# Redesigning a minibinder against a bacterial carrier domain-containing protein

The target is a bacterial carrier domain-containing protein.

Target sequence: MTTNDWTRAQLVECVLESVRQLLAVGADFNPQSDLVAAGLDSLAVTQLMLAIEERTGIWVDESRLTPDNLRSAETLAACVYEQLADG

Starting binder: SPAEDAAFIRRMGGRADEHDRQLARKIRELEAAGGGPDVEAALRKAERLREAFARILPSMMEWWPRKQ

Folding the sequences together gives this model.
């Protein structure tokens, strides 16, 4: 289950779980919560991309790592999902 | 907003050199620690992280000119 079987909802949960492990965030942190406000930095983005790759087999193309796509777990998961659809 | 964009830029670029030096130091320490499956696994993970960091950071930094 490391390829095209992923749904958008499953990707949101995957990303959210990874974010909770990387950032010191509480139970109120949800898929719409602002990642930069929670402490996302370049090292954390890198660790998050590796965590996504480990779980899904998907390496997110670096050109997609924009401020808008990195805003929240939901927007990042949508980005991953769109890359799967293109691929 | 300009303030949110400035905060994003500061977050993404602000400690990049420090992060890379920390990763390089970690790799050297693991290399010096000798063999064993746990050390080798940690070394591969640290090397992958440093390689990924070097690959990702320039792409994120390119967004700053487009936002100006």

Every structure and every effect on binding described here is computed rather than measured.

## Round 1: A52F/S59P

A52F/S59P scores far below the starting design. Both positions lie in binder helix 3, where A52 originally touches target L50 and S59 touches target E62. The variant cannot be placed reliably on the target, so its contacts are unknown. A bulky phenylalanine may crowd the interface, and proline may distort the helix.

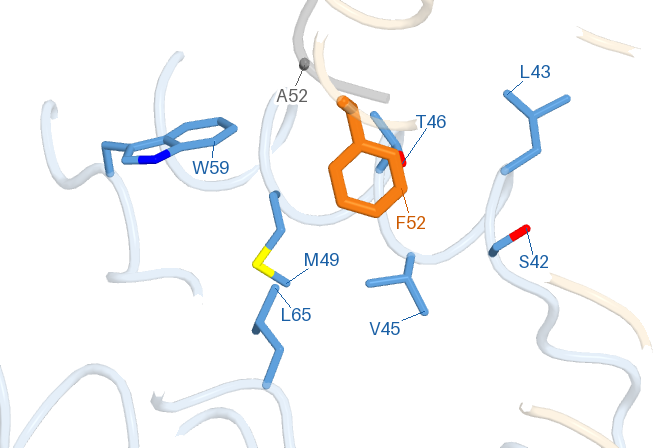
A52F, with the variant overlaid on the earlier pose: old side chain gray, new one orange, and target S42, L43, V45, T46, M49, W59 and L65 blue. Dashes in these pictures mark polar contacts in a single prediction; a bond that most other predictions lack is treated as absent in the text.

## Round 2: D38E/P58A

D38E/P58A scores above the starting design and becomes the current lead. Neither helix 3 position contacts the target consistently, before or after. Nearby, binder S59 gains a hydrogen bond to the backbone of target E62, while binder R55 loses packing against target W59 and E62. Replacing proline plausibly makes the helix more regular, though the two changes cannot be separated.

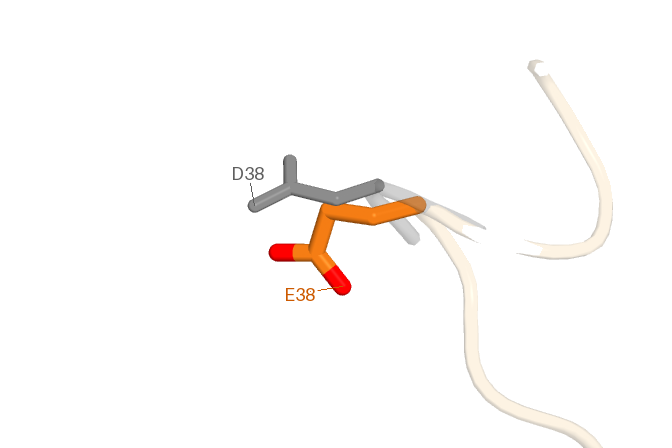
D38E, with no target residue near enough to show.

## Round 3: M12I/R55Y

With M12I/R55Y, the design scores below the current lead. In binder helix 1, I12 preserves methionine's contacts with target D41 and S42, including a backbone hydrogen bond to S42. In helix 3, Y55 rests against target E62 but cannot reproduce arginine's salt bridge. Binder I56, S59 and M60 also lose contacts, so the missing charge pair may have helped seat this stretch.

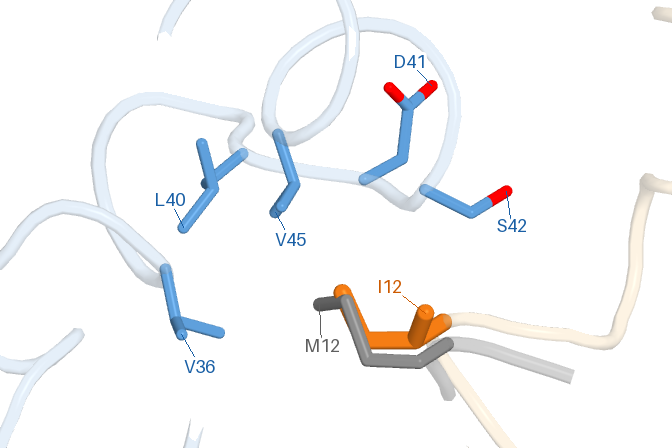
M12I beside target V36, L40, D41, S42 and V45.

## Round 4: K45Y/F53R

K45Y/F53R scores above the current lead, and both helix 3 changes carry forward. Binder K45 has no lasting partner, whereas Y45 reaches the hydrophobic target L50. Binder R53 keeps phenylalanine's contacts with target S42, L43 and T46 and adds a hydrogen bond to S42. Arginine can pack with its long stem while bonding through its tip. Either change could account for the gain.

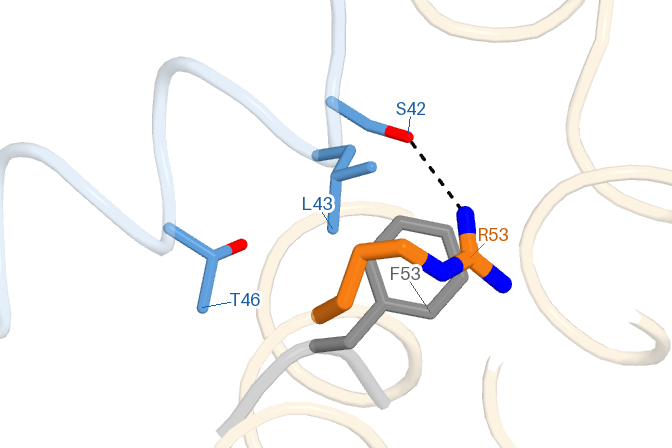
F53R with target S42, L43 and T46.

## Round 5: M12G/R48Q

The M12G/R48Q variant scores far below the current lead. Binder M12 lies against target L40, D41 and V45 and hydrogen-bonds to S42, while glycine only grazes target D41, S42 and L43. In binder helix 3, Q48 gives up arginine's salt bridge to target E53 and most of its contact with L50. The pair probably loosens two separate anchors.

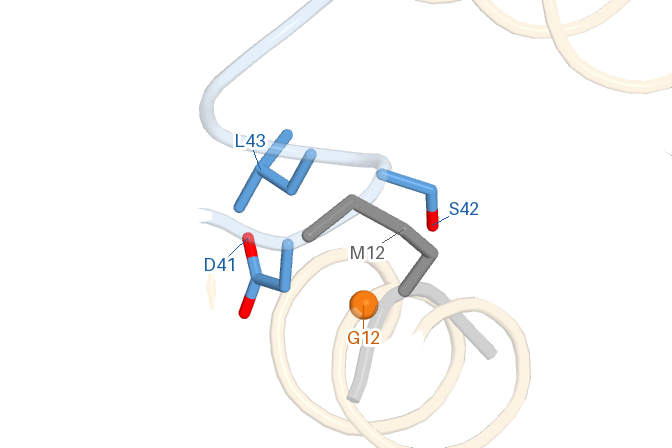
M12G near target D41, S42 and L43, with the old binder overlaid on the new pose.

## Round 6: R55P/I56A

R55P/I56A scores far below the current lead. In helix 3, binder I56 fits against target T46, W59, E62 and L65, a surface that alanine scarcely reaches. Binder P55 still touches target E62, but without the salt bridge. Lost hydrophobic bulk, lost charge and a proline within the helix could all contribute.

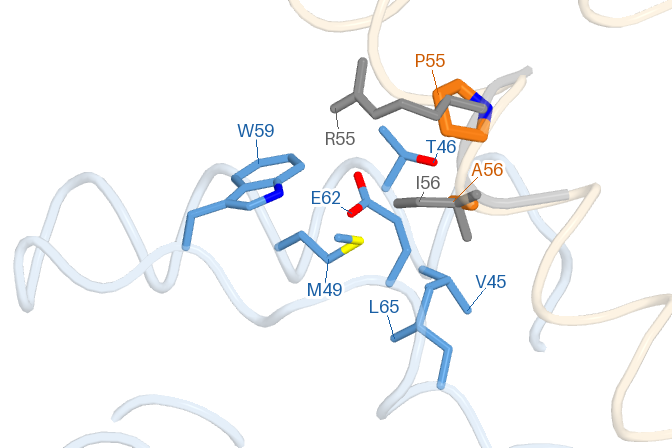
R55P and I56A with target V45, T46, M49, W59, E62 and L65.

## Round 7: R28A/Y45L

After R28A/Y45L, the design scores far below the current lead. Beforehand, binder Y45 touches target L50, and R28 in binder helix 2 has no stable target contact. The variant's placement is too uncertain for contacts to explain the drop. The starting design manages with lysine at position 45, so tyrosine is not a general requirement for a predicted complex.

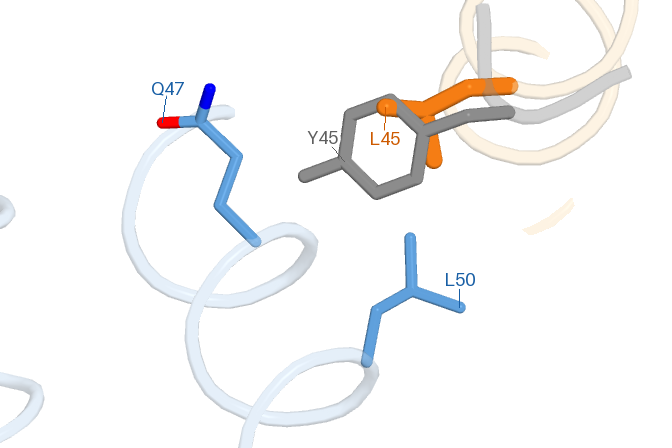
Y45L next to target Q47 and L50.

## Round 8: R15V/R48H

R15V/R48H scores far below the current lead. In a binder loop, V15 picks up a contact with target D41 that arginine lacks. Binder H48 stays against target L50 but loses the salt bridge to E53, and binder R11 and M12 shed contacts. Like glutamine in round 5, histidine is shorter than arginine and largely uncharged, which suggests that the bridge matters.

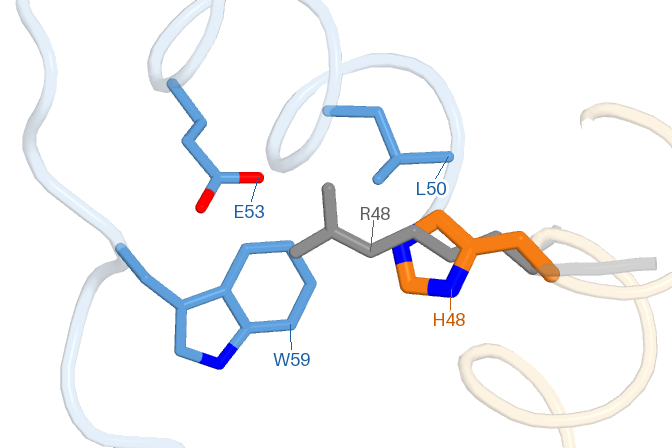
R48H with target L50, E53 and W59.

## Round 9: A42E/P65K

A42E/P65K scores far above the current lead and replaces it. Neither helix 3 position engages the target steadily in either form, so direct contacts offer no explanation. Elsewhere, binder R11 trades packing against target L40 and D41 for hydrogen bonds to the backbones of G39 and L40. Removing proline or adding surface charges may adjust the binder's shape and seating.

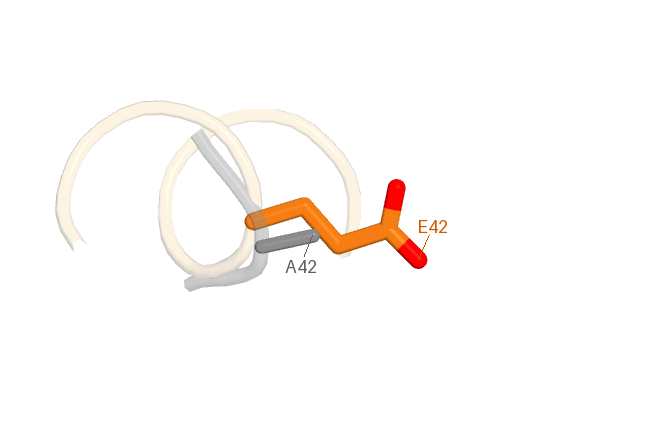
A42E, with no target residue within drawing range.

## Round 10: L49I/W63S

The L49I/W63S pair scores below the current lead. In binder helix 3, I49 retains leucine's contacts with target T46, Q47 and L50 but misses L43. Binder W63 covers target T66 and P67, whereas the small serine finds no consistent partner. Reduced packing at either site is a likely cause.

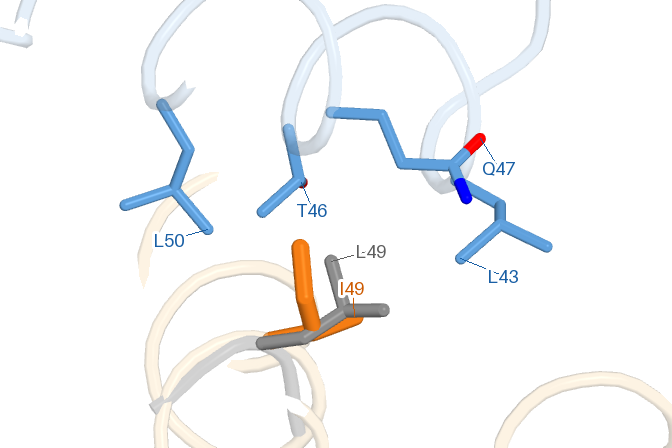
L49I among target L43, T46, Q47 and L50.

## Round 11: H19Q/M60I

H19Q/M60I scores about level with the current lead and is not kept. In binder helix 2, Q19 retains histidine's contact with target L43 and adds hydrogen bonds to D41 and S42. In helix 3, I60 loses methionine's contact with target V45 and only brushes L65. A polar gain may offset a packing loss, or both may matter little.

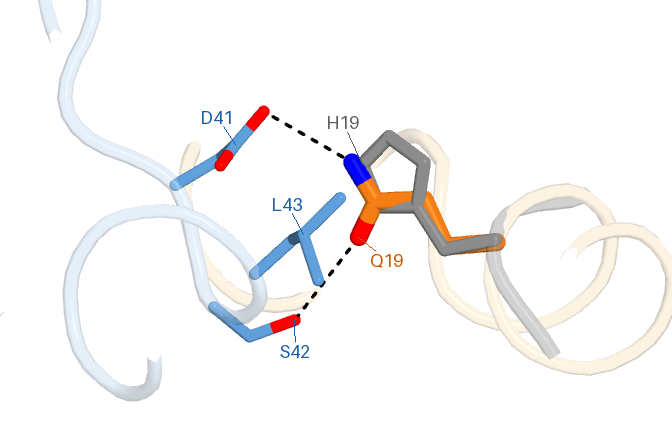
H19Q beside target D41, S42 and L43.

## Round 12: R53H/S59A

R53H/S59A scores about the same as the current lead, which stays. Binder H53 keeps the hydrogen bond to target S42 and the packing against S42 and T46, but no longer reaches L43. Binder A59 touches target E62 in place of serine's hydrogen bond to its backbone. That bond appears dispensable in this combination.

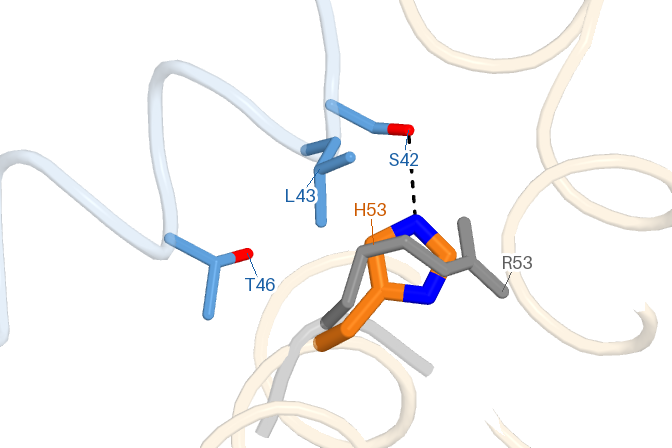
R53H with target S42, L43 and T46.

## Round 13: A3E/R53H

With A3E/R53H, the design scores on a par with the current lead and is set aside. Position 3 in binder helix 1 has no persistent target contact as alanine or glutamate. Binder H53 again keeps target S42 and T46 while losing L43. Binder H19 gains a hydrogen bond to target D41 and binder I56 meets target M49, perhaps compensating.

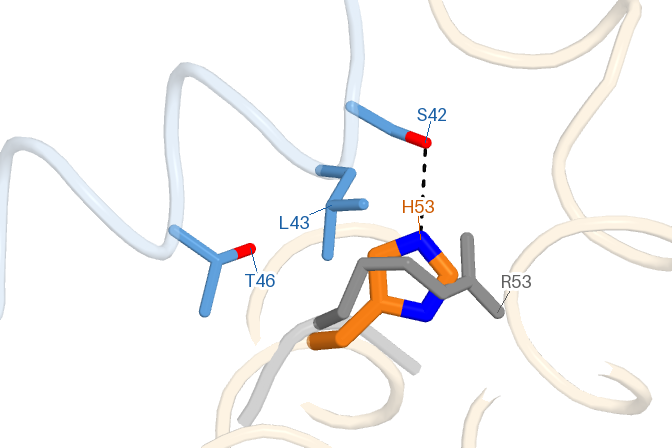
R53H near target S42, L43 and T46.

## Round 14: R11T/R53H

R11T/R53H scores roughly even with the current lead and does not displace it. In binder helix 1, T11 retains contact with target V36 but loses arginine's hydrogen bonds to the G39 and L40 backbones. Binder H53 behaves as before. Tolerance of this loss suggests that those bonds alone do not explain round 9.

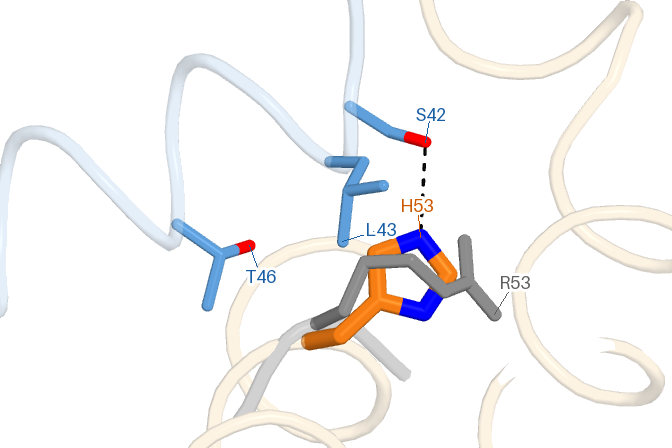
R53H alongside target S42, L43 and T46.

## Round 15: L49N/W63V

L49N/W63V scores far below the current lead. The polar binder N49 keeps only target L50, losing leucine's contacts with L43, T46 and Q47. Binder V63 touches target T66 but, unlike tryptophan, misses P67. Together with round 10, this points to a need for well-fitted hydrophobic bulk at one or both positions.

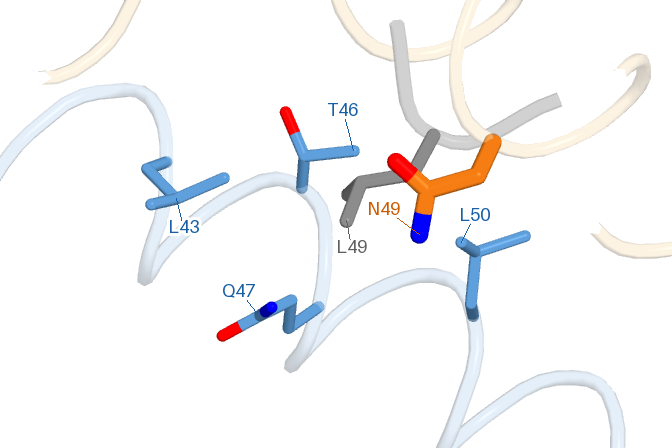
L49N with target L43, T46, Q47 and L50.

## Round 16: V39T/R53H

V39T/R53H scores about level with the current lead and is not carried forward. Position 39 in binder helix 3 makes no regular target contact with either side chain. Binder H53 once more loses target L43 while holding the hydrogen bond to S42. Similar outcomes with different companion changes suggest that histidine can stand in for arginine here.

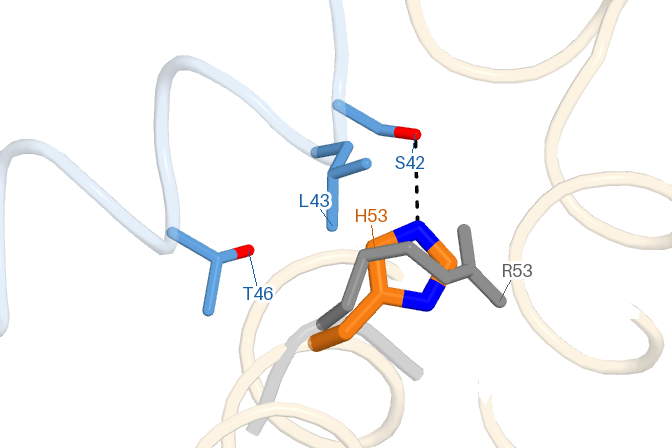
R53H beside target S42, L43 and T46.

## The final design

The best design comes from round 9. It combines D38E/P58A, K45Y/F53R and A42E/P65K, scores far above the start, and has a confidently predicted interface.

Final binder: SPAEDAAFIRRMGGRADEHDRQLARKIRELEAAGGGPEVEAELRYAERLREARARILASMMEWWKRKQ

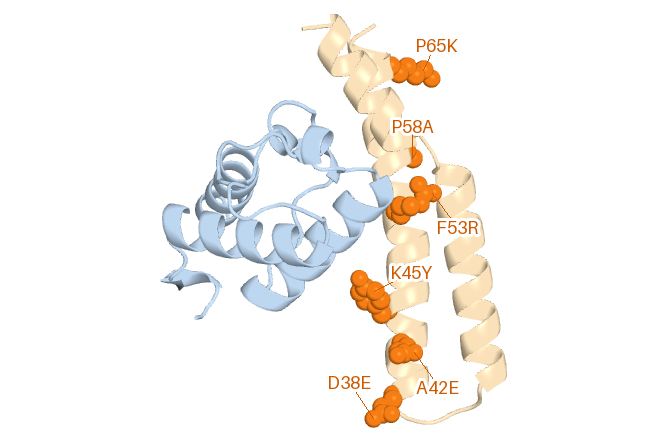
The final complex, with the target pale blue, the binder pale orange and side chains that differ from the start as orange spheres.

## What this target wants from a binder

The predictions favor hydrophobic packing from binder helices 1 and 3, although paired changes make each residue's role an inference. Binder F8, never varied, sits against target V36, T66, P67 and L70, and the flexible M12 meets target L40, D41 and V45. Binder L49 spans target L43, T46, Q47 and L50, while binder I56 covers target T46, W59, E62 and L65. The aromatic binder residues Y45 and W63 add contacts with target L50 and T66/P67, respectively.

Around this packing, the predictions favor long, positive side chains at binder positions 48 and 55, opposite target E53 and E62. Binder position 53 suits a residue that both packs and hydrogen-bonds to target S42, either arginine or histidine.

For predicted affinity, avoid shrinking the hydrophobic anchors, removing those salt bridges or placing proline in helix 3. Both pairs that introduce a proline there score far below the lead they modify, and both that remove one score above it, even though the replaced prolines make no steady contact with the target.